# Fitting a nanobody to the helices and loops of a Fis family regulator

A binder at this site has to cover hydrophobic side chains without stranding the charged groups and loop backbone that lie among them, since any polar group taken out of water needs a new partner. The target is a Fis family transcriptional regulator from Nitrobacteraceae, and the binder is a nanobody. All structures and binding outcomes here are computed predictions, not measurements.

Target sequence: MDMFAPSSDPSEVVTMLIGATVHEVERELMLQTLARCDGNRTHAARVLGVSVRTMRNKIRQYSADGADVPAHG

Starting nanobody: QVQLQESGGGLVQAGGSLRLSCAASGTLVRANIMGWYRQAPGKEREFVAAINTAGYTLYADSVKGRFTISRDNAKNTVYLQMNSLKPEDTAVYYCAVFQFYSGGPTKSFYWGQGTQVTVSS

The predicted pose of the binder on its target:
């Protein structure tokens, strides 16, 4: 979402997500976080506040659904 | 893939109005955000306005009260009504679409080719 206005107000950013499903938002957040962590799943899990196992399971699901998952490991 | 086509740009005197349109074609995910950016010569591209599928809007401070963004979801078309135009609004205006991942190796973010808006004093 860094292509839209820089904003310090999280409520303005979150409002722009209304209309998307929780799954769609979660998937985008997880994939974007992984990309910014250079594909490092352990680092991305720490940033997202989820377990490494959760991160790996989600990535496996997204890959099975055809997502272009950032490579590194 | 999504293709974007802007229209409605041109030359206008300060205080005037223009209405930009941008039609999205191709496969567009239902939940998306459409918007406008602009780039003046020698400056970085900057955000102008955005609107999501639910109709919520976001504006840059410099255009609040003067510009109004709207969309027609059935036509996948976004509009920018620009009133009380100033010379500092002169720029190439770019349509943009953000969509959530829709399958395969696809982009989440698409740009149009831009339309020139020139506001003379």
């Amino acid at each position: 979402m860094d292509m839209f206005a820089p904003s310090s107000d999280p409520s303005e950013v979150v409002t722009m997500l209304i209309g998307a499903t929780v799954h769609e938002v979660e998937r985008e957040l997880m994939l974007q976080t992984l990309a910014r962590c250079d594909g490092n799943r352990t680092h991305a899990a720490r940033v997202l506040g989820v377990s490494v196992r959760t991160m790996r399971n989600k990535i496996r699901q997204y890959s099975a659904d055809g997502a272009d998952v950032p490579a590194h490991g | 893939q999504v293709q974007l086509q802007e229209s409605g740009g041109g030359l206008v005197q300060a205080g005037g109005s223009l209405r930009l349109s941008c039609a999205a074609s191709g496969t567009l995910v239902r939940a998306n955000i459409m918007g406008w950016y602009r780039q003046a010569p020698g400056k970085e591209r900057e955000f102008v306005a955005a609107i999501n599928t639910a109709g919520y809007t976001l504006y840059a401070d410099s255009v609040k009260g003067r510009f109004t963004i709207s969309r027609d979801n059935a036509k996948n078309t976004v509009y920018l009504q620009m009133n009380s135009l100033k010379p500092e609004d002169t720029a190439v205006y770019y349509c943009a679409v953000f969509q959530f991942y829709s399958g395969g190796p696809t982009k989440s973010f698409y740009w149009g080719q831009g339309t020139q808006v020139t506001v003379s004093s």

Numbering is sequential along each chain, not by an antibody scheme. Each variant is made from, and compared with, the best design so far, called the parent.

## Phe109 to Gln

With Phe109 to Gln in CDR3, the binder is predicted to be comparable to the parent, which stays. The ring lies against target Met3, whereas glutamine only grazes Met1 and Asp2, so that packing appears dispensable.

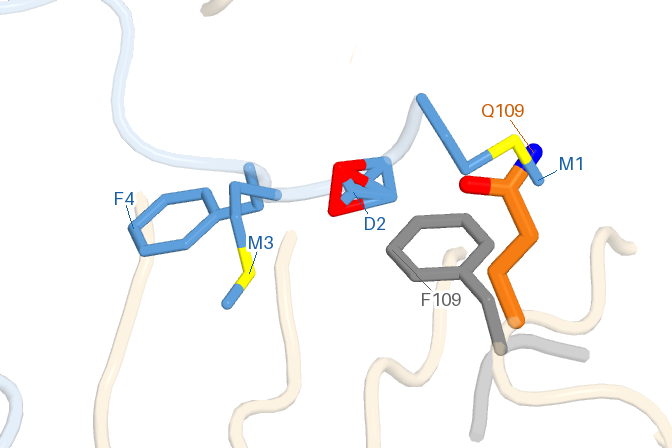
Phe109 to Gln near target Met1 to Phe4, with the old side chain gray, the new one orange and target residues blue. Here and below, any dashes link polar atoms that lie close in one sampled model; some don't hold up in repeat predictions, and the text doesn't count them.

## Ile33 to Val

With Ile33 to Val in CDR1, binding is expected to decrease, and isoleucine stays. It touches target Met1, Phe4 and Met16, while the valine variant cannot be placed reliably. One carbon fewer may leave this hydrophobic cluster underfilled.

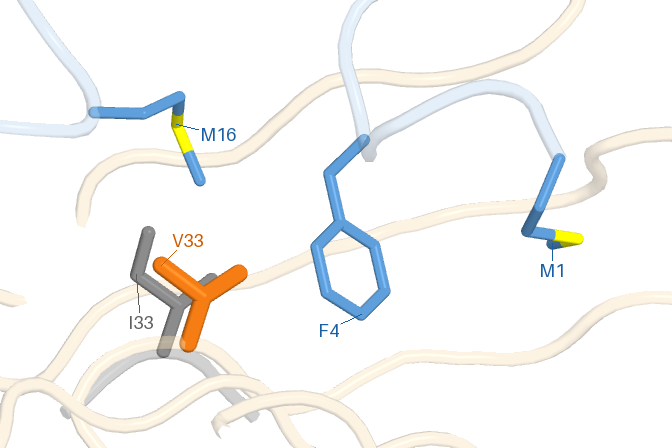
Ile33 to Val, with target Met1, Phe4 and Met16.

## Leu58 to Met

Leu58 to Met in CDR2 seems to leave predicted affinity intact and is not kept. Leucine rests on target Glu12. Methionine also reaches Phe4 and Met16, and binder Trp111 picks up target Met1, but the extra contact brings no evident benefit.

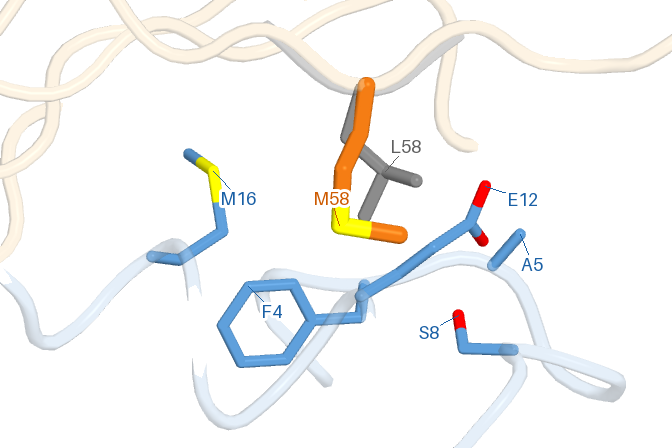
Leu58 to Met among target Phe4, Glu12 and Met16.

## Ala54 to Glu

Ala54 to Glu in CDR2 gives a stronger predicted binder, which becomes the parent. Alanine scarcely reaches target Ile18, while glutamate lies along Ile18 and Gly19. No salt bridge appears, so its longer reach may be what helps, outweighing a lost contact between binder Ala31 and target Ala20.

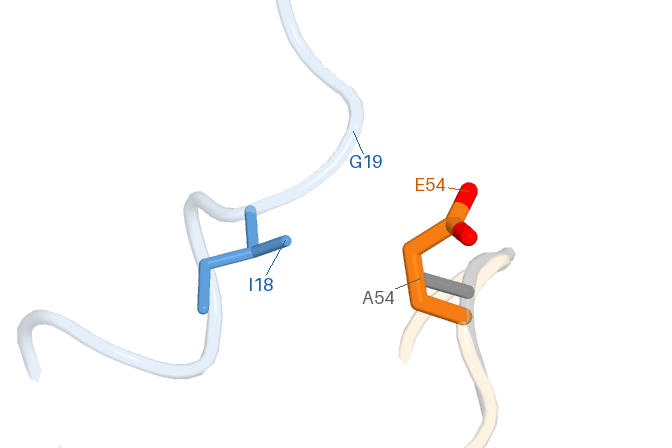
Ala54 to Glu beside target Ile18 and Gly19.

## Ile33 to Phe, Glu54 to Ser, Phe98 to Leu

Combining Ile33 to Phe, Glu54 to Ser and Phe98 to Leu is expected to reduce binding sharply, so the parent stands. There, these positions touch target Met16, the Ile18–Gly19 loop and Glu28, respectively. The variant has no dependable pose, and the loss cannot be assigned to one mutation.

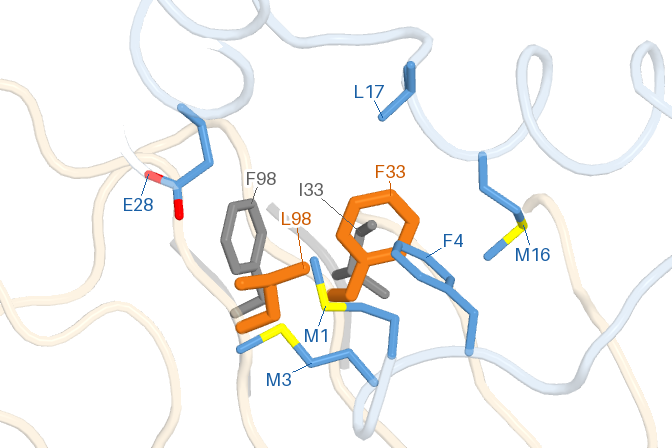
Ile33 to Phe and Phe98 to Leu, with target Phe4, Met16 and Glu28.

## Ile33 to Val, Glu54 to Ser, Phe98 to Trp

Ile33 to Val, Glu54 to Ser and Phe98 to Trp together seem to diminish predicted affinity and are dropped. The same contacts are at stake, and the pose is again uncertain. Valine was unfavorable alone in the starting design and may contribute here.

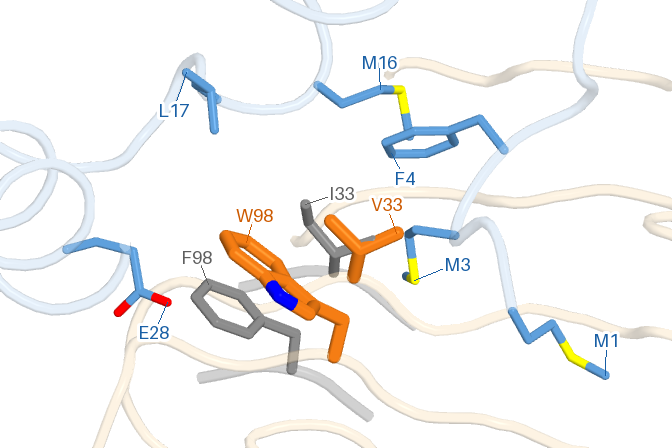
Ile33 to Val and Phe98 to Trp, with target Phe4, Met16 and Glu28.

## Gly103 to Thr

The binder with Gly103 to Thr in CDR3 is modelled as stronger and becomes the parent. Glycine has no steady partner, whereas threonine sits against target Asp65. Binder Gly104 gains a backbone-to-backbone hydrogen bond with target Ala67, while binder Phe98 and Thr106 reach target Met3 and Leu31, respectively. A branched side chain restricts the backbone, which may steady CDR3 against the target.

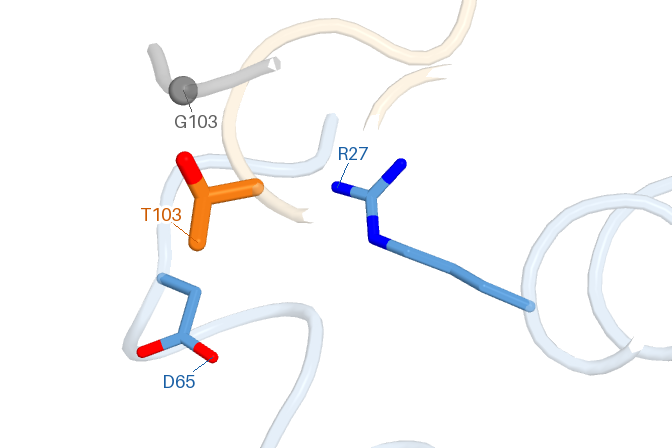
Gly103 to Thr near target Arg27 and Asp65.

## Phe98 to Gln, Tyr101 to Arg, Thr106 to Ser

Once CDR3 carries Phe98 to Gln, Tyr101 to Arg and Thr106 to Ser, binding is expected to increase, and all three are kept. Phe98 lay against target Met3 and Glu28. Glutamine packs against Met3 and Phe4 and hydrogen-bonds to both Glu28 and the Phe4 backbone. An amide plausibly suits that carboxylate better than a ring does.

Tyr101 only brushed target Glu24 and Arg27, whereas the Arg101 backbone bonds to Arg27. Ser106 trades threonine's packing on target Leu31, Ala67 and Asp68 for a hydrogen bond to the Asp68 backbone. Binder Tyr37 also shifts its hydrogen bond from the backbone of target Met3 to that of Ala5. No single mutation can take the credit.

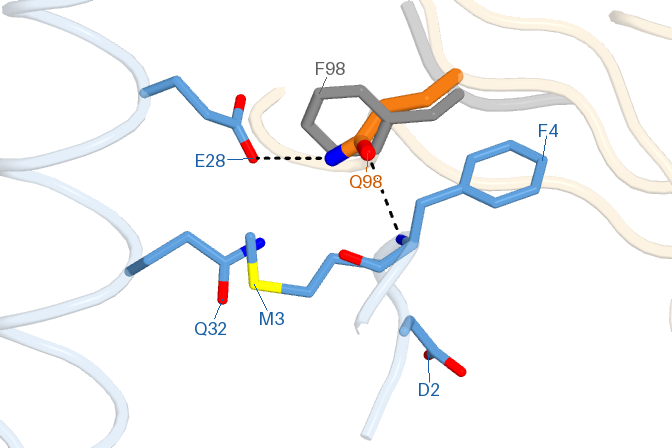
Phe98 to Gln among target Met3, Phe4 and Glu28.

## Lys107 to Arg

Lys107 to Arg in CDR3 appears to leave computed affinity unchanged, and lysine stays. Both side chains are positive, and neither holds a steady contact with the target.

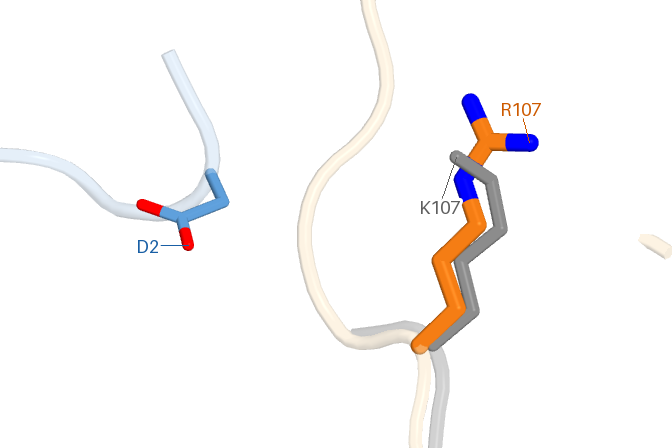
Lys107 to Arg, with target Asp2.

## Arg30 to Thr

Arg30 to Thr in CDR1 gives a binder predicted to match the parent, and is not adopted. Arginine's earlier salt bridge to target Glu24 is already absent in this parent, and threonine finds no partner either.

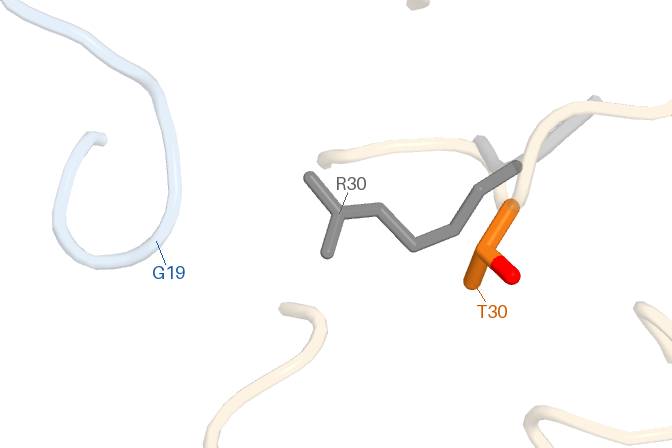
Arg30 to Thr, with target Gly19.

## Asn32 to Tyr, Tyr56 to Ile, Pro105 to Asn

With Asn32 to Tyr, Tyr56 to Ile and Pro105 to Asn, binding is expected to fall steeply, and the parent stays. In CDR1, Tyr32 replaces glancing contacts with packing and hydrogen bonds at target Met16 and Leu17. Ile56 still covers target Thr15 and Ile18, while Asn105 loses proline's light touch on target Arg27 and Gly66 to Asp68.

Binder Asn52 meanwhile loses its bond to the target Thr15 backbone and its packing on Met16. The new ring may displace it, or removing proline may loosen CDR3, but these effects cannot be separated.

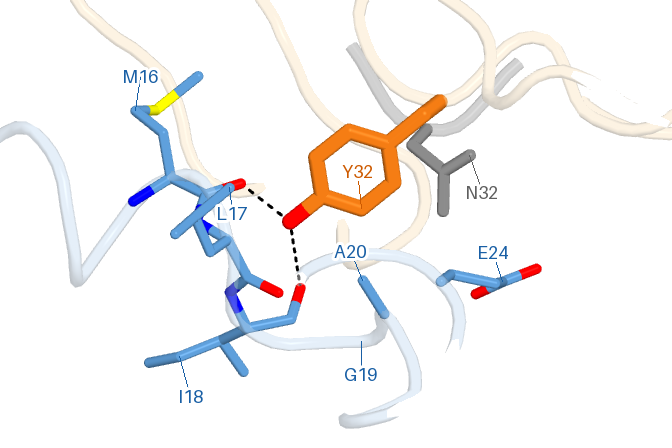
Asn32 to Tyr beside target Met16, Leu17 and Ala20.

## Thr103 to Gly, Gly104 to Ser, Ser106 to Pro

Thr103 to Gly, Gly104 to Ser and Ser106 to Pro seem to diminish predicted affinity greatly and are discarded. Position 103 lets go of target Asp65, and position 104 loses its backbone bonds to Arg27, Asp65 and Ala67. Pro106, with neither a hydroxyl nor an amide hydrogen, loses the bond to target Asp68. The collapse of this network probably explains the result.

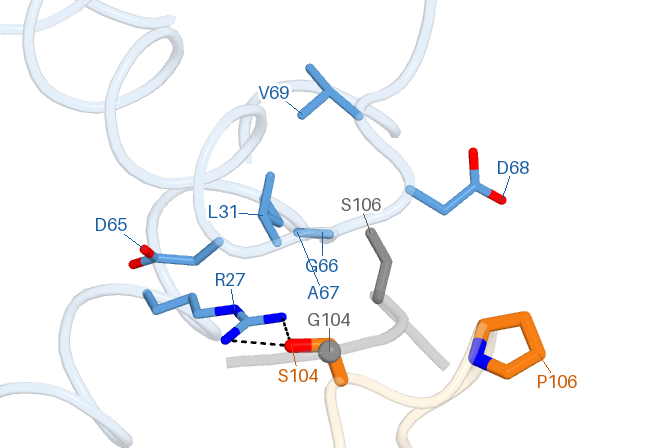
Gly104 to Ser and Ser106 to Pro, with target Arg27 and Asp65 to Val69.

## Leu58 to Ile

The binder with Leu58 to Ile is modelled as comparable to the parent, so leucine remains. Both isomers touch target Pro6, Glu12 and Met16. Taken with the methionine variant, this suggests a patch tolerant of different aliphatic shapes.

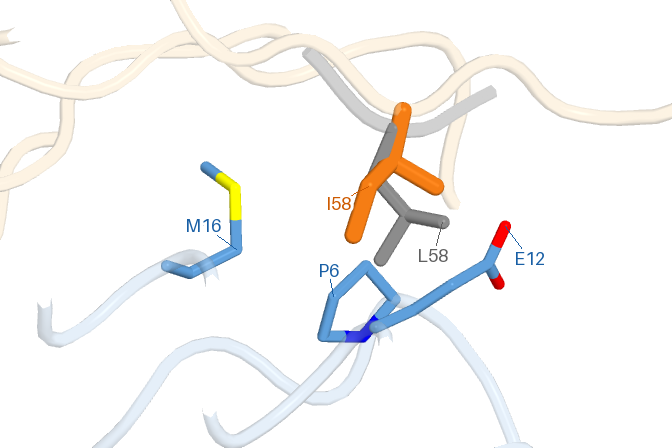
Leu58 to Ile beside target Pro6, Glu12 and Met16.

## Val29 to Ser, Gln99 to Leu, Phe109 to Gln

With Val29 to Ser, Gln99 to Leu and Phe109 to Gln, binding is expected to rise, making this the new parent. Position 29 in CDR1 has no steady contact either way. In CDR3, Leu99 just reaches target Glu28, and Gln109 retains Met3 but gives up Asp2 and Phe4.

Elsewhere, binder Arg30 regains its salt bridge with target Glu24, binder Ala31 returns to Ala20, and binder Tyr37 to the Met3 backbone, while contacts with target Pro6 are lost. The mutated side chains explain little, and Gln109 alone was neutral earlier, so the benefit may be indirect.

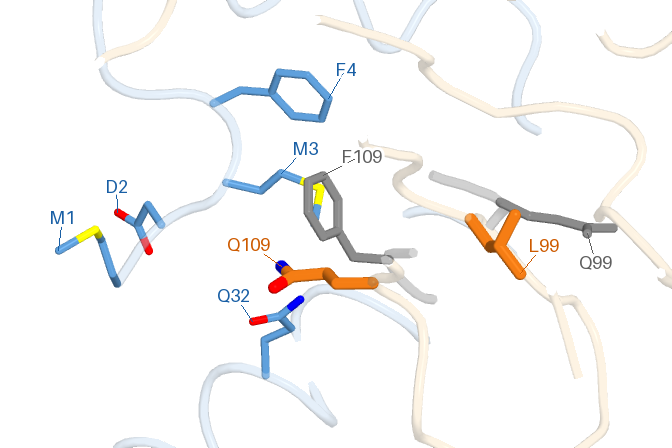
Phe109 to Gln and Gln99 to Leu, with target Met1 to Phe4 and Gln32.

## Ala96 to Thr, Arg101 to Trp, Gly104 to Arg

Ala96 to Thr, Arg101 to Trp and Gly104 to Arg, all in CDR3, appear to cut computed affinity severely and are not kept. Position 96 still touches target Met3, and position 101 still skims Glu24 and Arg27. Arg104 keeps the backbone bond to target Arg27 but loses those to Asp65 and Ala67. Glycine may permit a backbone shape needed here, though it is never mutated alone.

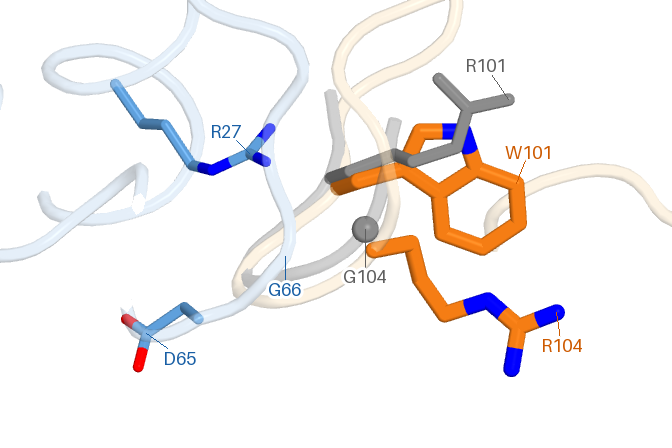
Gly104 to Arg and Arg101 to Trp near target Arg27, Asp65 and Gly66.

## Gly35 to Asp, Asn52 to Leu, Tyr56 to Phe

Gly35 to Asp, Asn52 to Leu and Tyr56 to Phe give a far weaker predicted binder, and the parent stands. No reliable pose emerges, so explanations are tentative. Leucine cannot reproduce the hydrogen bonds from Asn52 to the backbone of target Met16 and Ile18. Asp35 adds charge where CDR1 had no side chain, and Phe56 removes the hydroxyl from a ring that covered target Thr15 and Ile18.

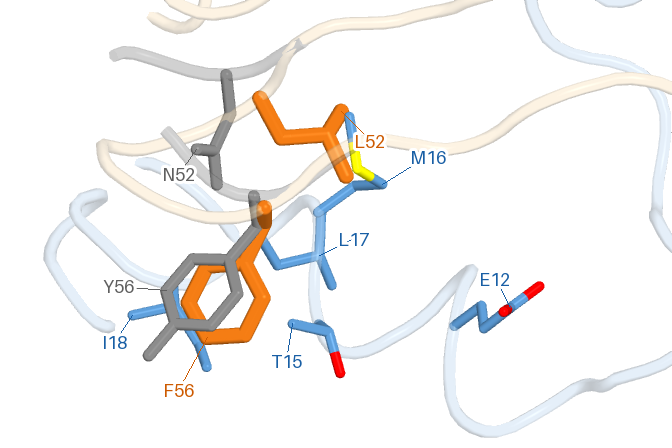
Asn52 to Leu and Tyr56 to Phe, laid onto the parent's pose, with target Thr15, Met16 and Ile18.

## The resulting design

The best design carries Val29 to Ser, Ala54 to Glu, Phe98 to Gln, Gln99 to Leu, Tyr101 to Arg, Gly103 to Thr, Thr106 to Ser and Phe109 to Gln. It is predicted to bind far better than the start, with a confidently modelled interface.

Final nanobody: QVQLQESGGGLVQAGGSLRLSCAASGTLSRANIMGWYRQAPGKEREFVAAINTEGYTLYADSVKGRFTISRDNAKNTVYLQMNSLKPEDTAVYYCAVQLFRSTGPSKSQYWGQGTQVTVSS

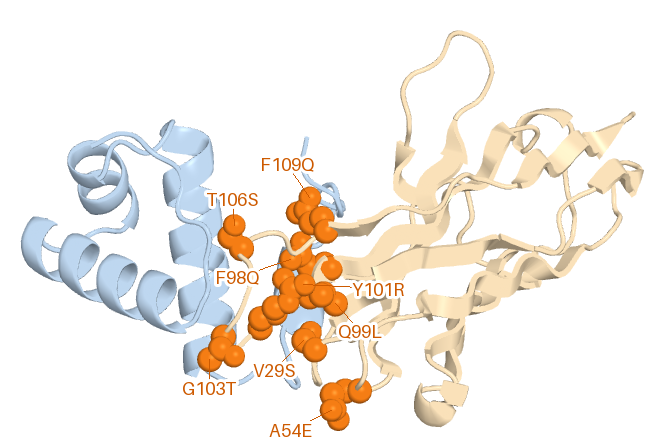
The final complex, with the target pale blue, the binder pale orange and side chains that differ from the start as orange spheres.

## What this target wants

The predictions favor hydrophobic cover for target Met3, Phe4, Met16 and Leu17, supplied by binder Ile33, Tyr37, Phe47, Leu58 and Phe100. Position 33 prefers isoleucine to valine, while 58 accepts several aliphatic shapes. Along target Thr15 to Gly19, the favored arrangement has an amide at binder position 52 bonding to backbone, flanked by Tyr56 and a long side chain such as glutamate at 54.

In CDR3, the predictions favor polar partners: glutamine at 98 for target Glu28, and Thr103, Gly104 and Ser106 for target Arg27 and Asp65 to Asp68. Only the gains at 54 and 103 are isolated by single mutations. The models argue against combinations that replace Gly104 or disturb the hydrogen bonds of Asn52, and against treating added contact as an improvement in itself.